Mutating a nanobody against cytochrome c oxidase assembly factor 6

The starting design was a 112-residue nanobody set against a mostly helical face of an arthropod cytochrome c oxidase assembly factor 6. All structures and binding effects described here are computed predictions, not measurements.

Target sequence: MSFPDKEKRQKCWDSRDRYWECLDKSGDQIEKCVEVRTLYETTCPSQWVKHFDRKREYLKFKERINEGYEPLDEKKNTKS

Starting nanobody: EVQLVESGGGLVQAGGSLRLSCVASGITIDVDFMAWYRQPPGNERDWVATIDGDETNYADSVKGRFTVSRDNAKNTLYLQMNSLEPEDTATYYCWDLDYDIWGQGTLVTVSS

In silico complex, binder last:
Amino acid sequence: MSFPDKEKRQKCWDSRDRYWECLDKSGDQIEKCVEVRTLYETTCPSQWVKHFDRKREYLKFKERINEGYEPLDEKKNTKS
Amino acid sequence: EVQLVESGGGLVQAGGSLRLSCVASGITIDVDFMAWYRQPPGNERDWVATIDGDETNYADSVKGRFTVSRDNAKNTLYLQMNSLEPEDTATYYCWDLDYDIWGQGTLVTVSS
């Protein structure tokens, strides 16, 4: 907790969660979530927004893999 | 327990190199947004570098001299510091955005 704005960080995560919830409820219809998206972009630093957007896609991809889907973006079904 | 531990600091001559390590335990950092910050004596913490996936960004004062990287097998974040200058003297901290945790810091002193 060395950087001073803990309250700003918590508000950022809260706004992210509200946006993610809106996407989950709407089936990723971004146009229905413009208001919460705007708050999220205004509340969080832009680099964090970029990361969290990417993290959501990563988590959704990881969930599909755990449900038995094989990744089609690899020619061979190999794991490192 | 969730923890980040920095190491690799020390005394080095100007123009020298050091590699700092930040070892994570209790969490997996493989896709996290992580950053290095530094706190010069008597000053605030300044941003040094970020890594988010394969994307890296650096403060202007360290571009071309510092490289951040991550070794997922060792659950470790690195900062390779080359061409060190006395102004690089600071306590260096790693930070994980996803968990909002800091390490204890490792002191780097660059003598002229």

Residues are numbered sequentially along each chain, not by an antibody scheme. The binder's F33, W95 and L97 gathered around target W48, with L97 also reaching target W13 and F52. Binder V31 lay against target K55 and Y58, and W102 against target F3. Five acidic binder residues formed salt bridges: D32 and D98 with target K55, D52 with R54, E55 with K50, and D100 with R9. Each design was compared with the baseline, the best design up to that point.

The first design carried N57G in CDR2, where the asparagine had no lasting contact with the target. With this mutation applied, predicted binding stayed flat. Glycine made no contact either, so the side chain was probably dispensable. The baseline was unchanged.

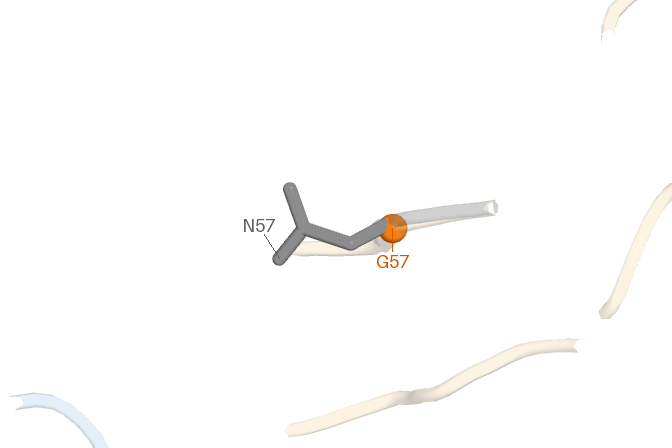
N57G, with the old binder laid onto the new pose and no target residue near enough to draw; close-ups show old side chains in gray, new ones in orange and target residues in blue. Throughout, dashed lines are the polar contacts of just the one model drawn; the text goes by what most predictions agree on, which may be fewer bonds.

D52R replaced a CDR2 aspartate that lay against target H51, hydrogen-bonded to it and formed a salt bridge with R54. The mutation was expected to weaken binding. Arginine touched both target residues but put a positive charge beside R54, and binder E55 lost its bridge to target K50. Attraction had likely become repulsion, and D52 was retained.

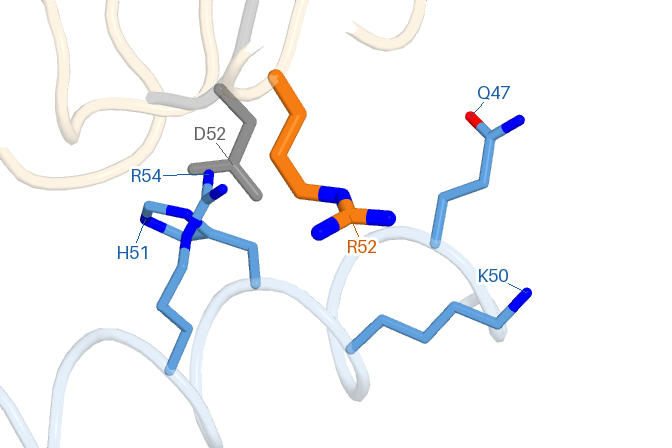
D52R with target Q47, K50, H51 and R54.

T50Y changed a CDR2 threonine that had no steady partner on the target. For predicted binding, it was beneficial. The tyrosine rested against target Q47, and binder E55 gained a hydrogen bond to that glutamine. The larger ring apparently spanned a gap that threonine could not. This design became the baseline.

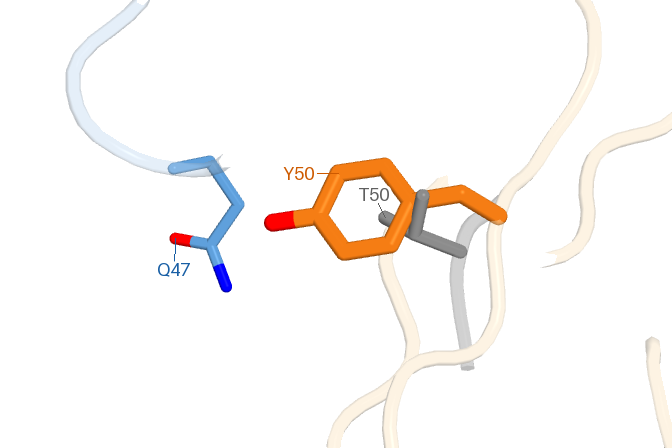
T50Y with target Q47.

D100R reversed the charge of a CDR3 residue that bridged to target R9 and touched W13. When the binder carried it, computed affinity rose. Arginine kept the W13 contact and paired with target D17, despite lying near the positive R16. Target F3 also changed partners, leaving binder W95 and W102 for F33, W47 and Y50. The new salt bridge and this rearrangement may both have helped, and D100R was carried forward.

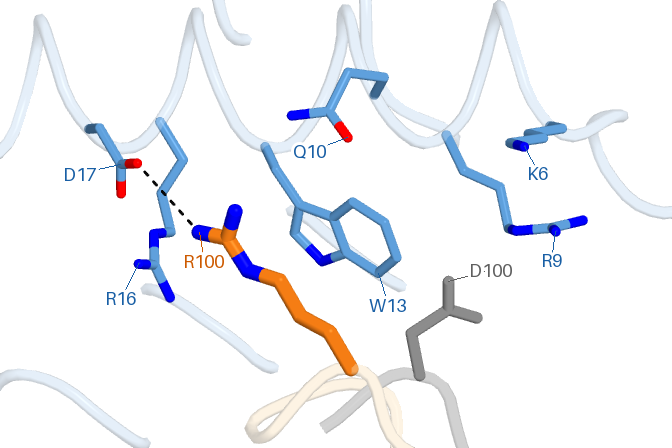
D100R with target K6, R9, Q10, W13, R16 and D17.

Next came F33Y+Y99D. In CDR1, F33 touched target F3, W48 and H51, while Y99 in CDR3 had no stable contact. With both applied, predicted binding went up. Y33 gave up F3 but stayed against W48 and H51, and it added a hydrogen bond to W48. D99 found no partner. The new bond was a plausible cause, but neither mutation was tested alone. Both entered the baseline.

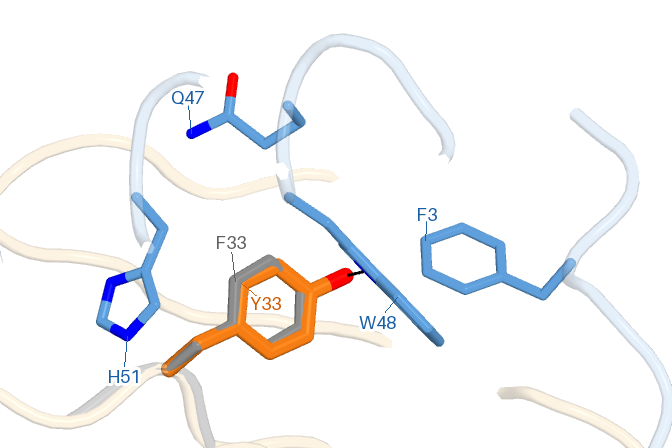
F33Y with target F3, Q47, W48 and H51, the old binder laid onto the new pose.

E55N removed a CDR2 glutamate that hydrogen-bonded to target Q47 and bridged to K50. It was expected to leave binding about as it was. Asparagine kept neither interaction, which suggested that they were worth little, perhaps because water competes well for such polar groups. The baseline kept E55.

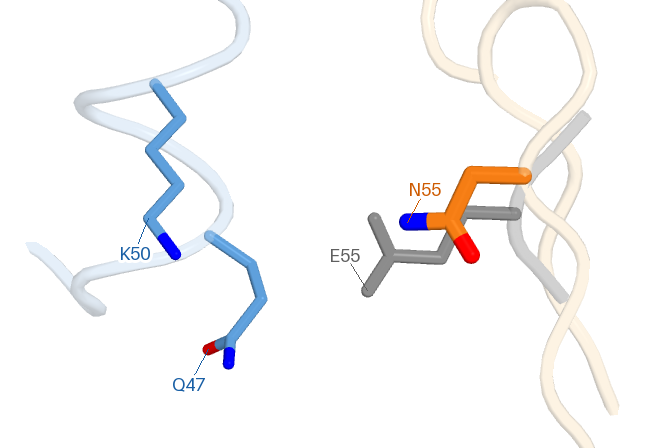
E55N with target Q47 and K50.

D98Y+R100I altered two CDR3 residues. D98 lay against target H51, hydrogen-bonded to it and bridged to K55, while R100 touched target W13 and paired with D17. For predicted binding, the pair was very harmful, and it was dropped. No reliable placement of the binder emerged. Neither replacement could form a salt bridge, a possible explanation, but their effects could not be separated.

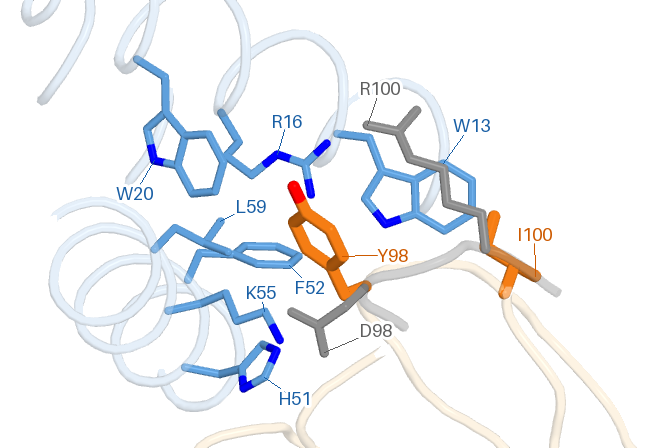
D98Y+R100I with target W13, R16, W20, H51, F52, K55 and L59.

Y50T+R100D restored two starting residues, replacing the tyrosine against target F3 and Q47 and the arginine at W13 and D17. When the binder carried both, modelled affinity fell sharply. The pose shifted, T50 made no steady contact, and D100 returned to target R9 while still touching W13. Binder D52 and E55 lost their hydrogen bonds to target Q47. This agreed with the earlier single mutations, and the baseline stood.

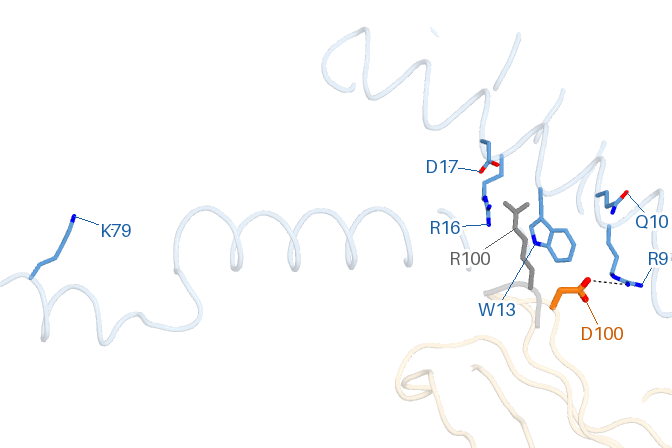
R100D with target R9, Q10, W13, R16, D17 and K79.

D30E lengthened a CDR1 aspartate that did not engage the target. With it applied, predicted binding stayed level. Glutamate offered the same charge and still found no partner, so there was probably little to gain or lose. It was not kept.

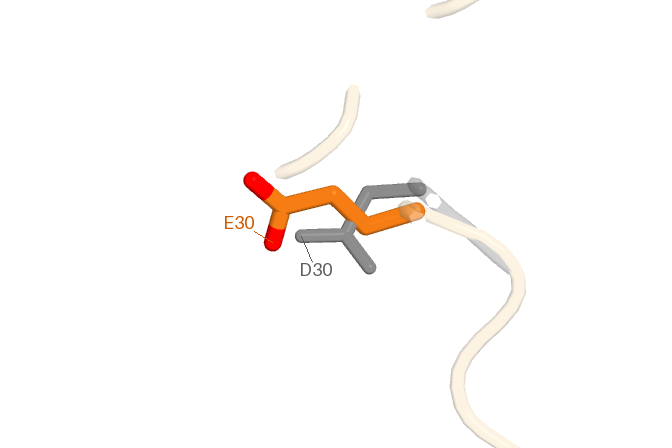
D30E, with no target residue near enough to draw.

T28H changed another CDR1 residue without a lasting target contact. It was expected to make little difference to binding. Histidine likewise formed no stable contact, suggesting that the position lay outside the working interface. T28 remained.

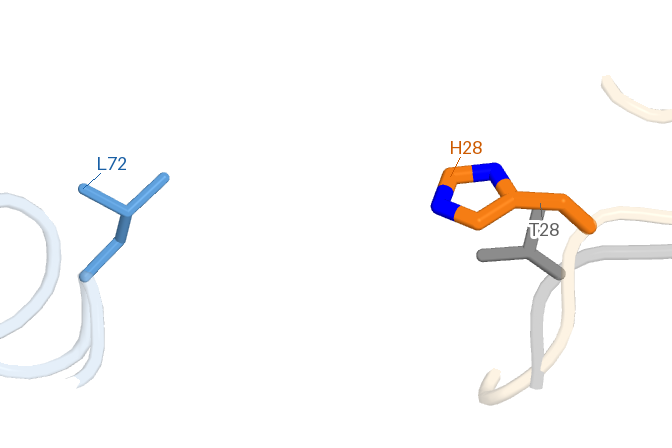
T28H with target L72.

D98G+D99E removed the CDR3 side chain that held target H51 and K55 and lengthened its uncontacted neighbor. For computed binding, the combination was severely harmful. The binder could not be placed with confidence. Losing the D98 interactions, or loosening the loop with glycine, seemed likelier causes than the conservative D99E, though neither mutation was isolated. Both were discarded.

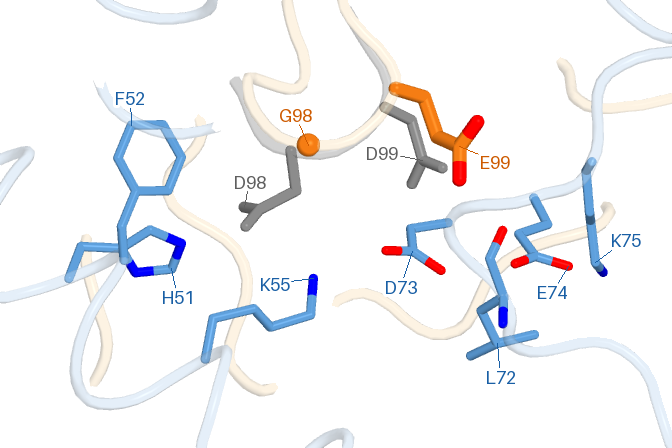
D98G+D99E, laid onto the earlier design's pose, with target H51, F52, K55 and L72 to K75.

Y33R replaced the CDR1 ring that lay against target W48 and H51 and hydrogen-bonded to W48. When the binder carried it, predicted affinity dropped steeply, and no dependable pose was found. Phenylalanine and tyrosine had both fitted here, so the site probably favored a ring over a flexible, charged chain. Y33 stayed.

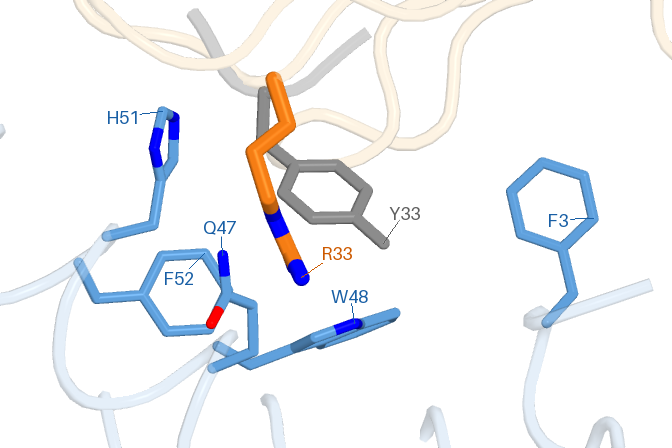
Y33R with target F3, Q47, W48, H51 and F52.

T28N+R100Q changed the uncontacted CDR1 threonine and the arginine that touched target W13 and bridged to D17. With both applied, predicted binding went far down. N28 made no steady contact, and Q100 kept W13 but lost the bridge. Since position 28 had tolerated histidine, the missing charge at 100 was the likelier cause, though this was not tested separately. The baseline held.

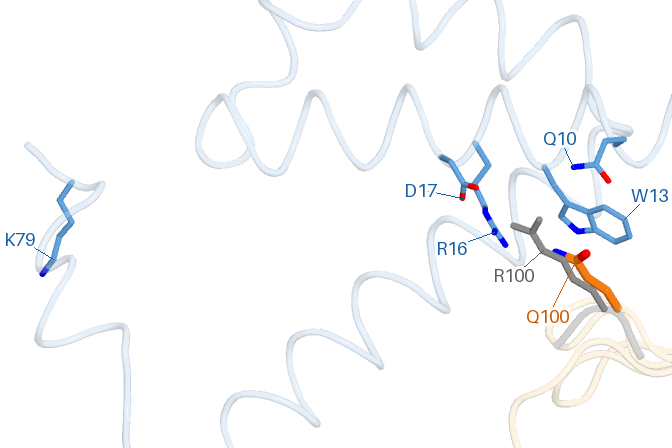
R100Q with target Q10, W13, R16, D17 and K79.

Y50R+R100P replaced the tyrosine at target F3 and Q47 along with the arginine at W13 and D17. The pair was expected to weaken binding greatly and was set aside. With no trustworthy pose, the contacts could not explain the result. Proline cannot form a salt bridge and may have distorted CDR3, but the tyrosine ring was gone too.

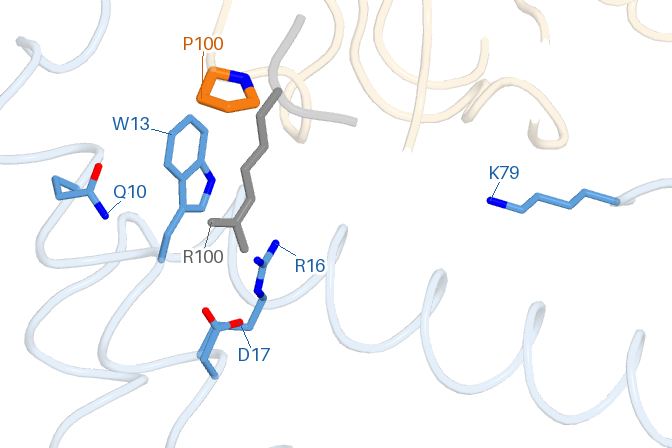
R100P with target Q10, W13, R16, D17 and K79.

In D32R+L97M, the CDR1 aspartate had bridged to target K55. The CDR3 leucine had nestled against target W13, W48 and F52, with a backbone hydrogen bond to W13. For predicted binding, the pair was strongly harmful. R32 only grazed target H51, while M97 touched W48, H51 and F52 but left W13. Binder D98 gained packing against target K55 as V31 lost it, and R100 lost its bridge to target D17. Either mutation could have unsettled the interface, and neither was kept.

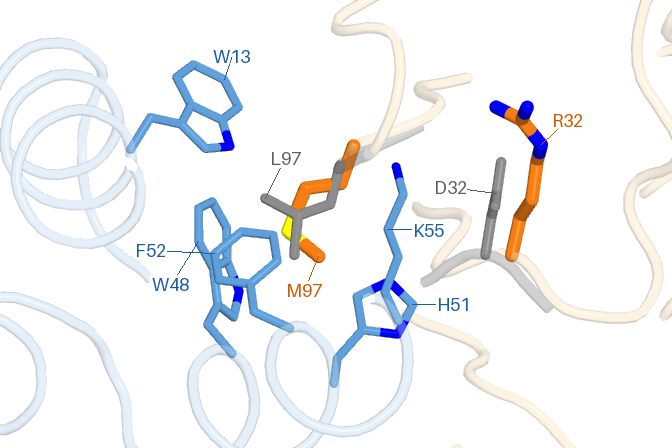
D32R+L97M with target W13, W48, H51, F52 and K55.

Y50R was then tried alone, again removing the ring against target F3 and Q47. When the binder carried it, computed affinity fell. Arginine scarcely reached Q47. Binder D52 and E55 lost their hydrogen bonds to that residue, and E55 lost its bridge to target K50. The ring had probably supported this whole polar cluster, and Y50 was retained.

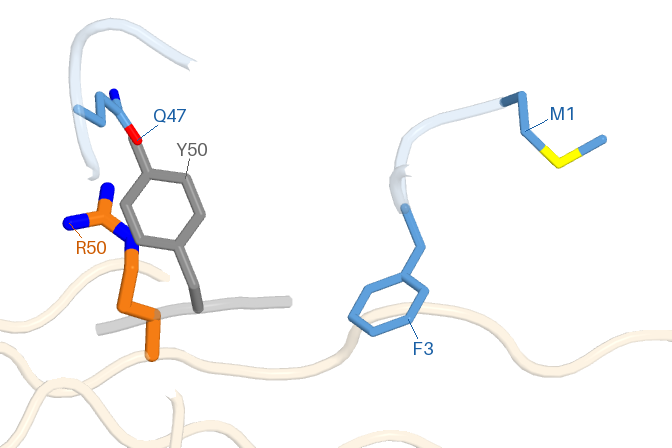
Y50R with target M1, F3 and Q47.

L97V shortened the leucine that sat among target W13, W48 and F52. With it applied, predicted binding went down markedly. Valine kept the backbone hydrogen bond to W13 and touched W48 and F52, but no longer packed against W13. Binder D52 also lost its bond to target Q47. Valine was probably too short to fill this aromatic pocket, so L97 stayed.

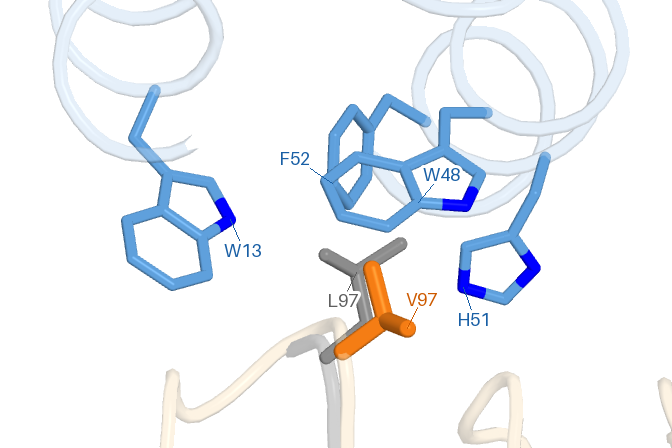
L97V with target W13, W48, H51 and F52.

Y50G+L97Y removed the ring at target F3 and Q47 and enlarged the leucine among W13, W48 and F52. It was expected to weaken binding substantially. G50 had no steady contact, and Y97 kept only the backbone bond to W13. The pose moved, bringing binder T28 to target K62 and D30 to Y58, while D52 lost Q47 and H51. Tyrosine may have been too bulky for the pocket, but the loss of Y50 confounded that reading. The design was not adopted.

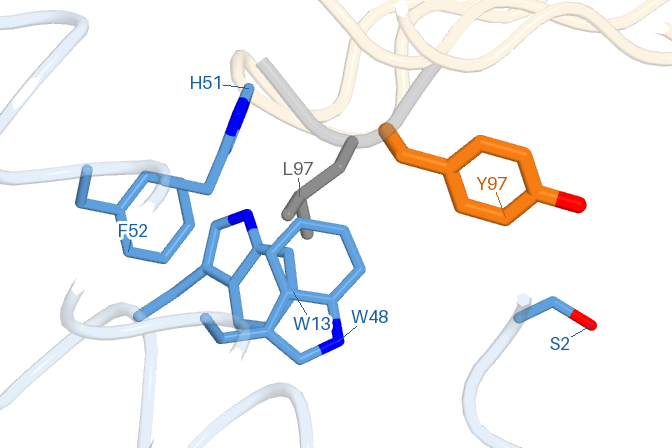
L97Y with target S2, W13, W48, H51 and F52.

The best design overall carried F33Y+T50Y+Y99D+D100R. It had a confidently modelled interface and was predicted to bind far better than the start.

Final nanobody: EVQLVESGGGLVQAGGSLRLSCVASGITIDVDYMAWYRQPPGNERDWVAYIDGDETNYADSVKGRFTVSRDNAKNTLYLQMNSLEPEDTATYYCWDLDDRIWGQGTLVTVSS

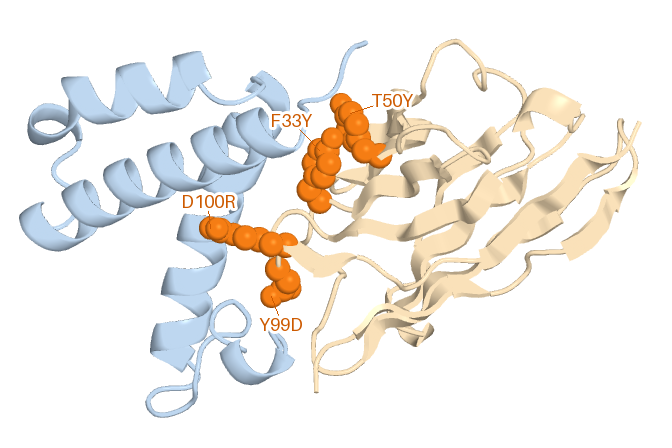
The final complex, with the target in pale blue, the binder in pale orange and side chains that differ from the start as orange spheres.

Against this target, the predictions favor a closely fitted nonpolar core: binder L97 among target W13, W48 and F52, an aromatic ring at 33 against W48 and H51, and tyrosine at 50 against F3 and Q47. Around it they favor matched charges, with arginine at 100 for target D17 and aspartate at 52 for H51 and R54. Aspartates at 32 and 98, facing target K55, also look worth keeping, although they were changed only in pairs. Binder positions 28, 30, 55 and 57 each tolerated a substitution without gaining from it. The predictions argue against arginine at 33, 50 or 52, a shorter side chain at 97, and probably any residue at 100 that gives up the bridge to D17.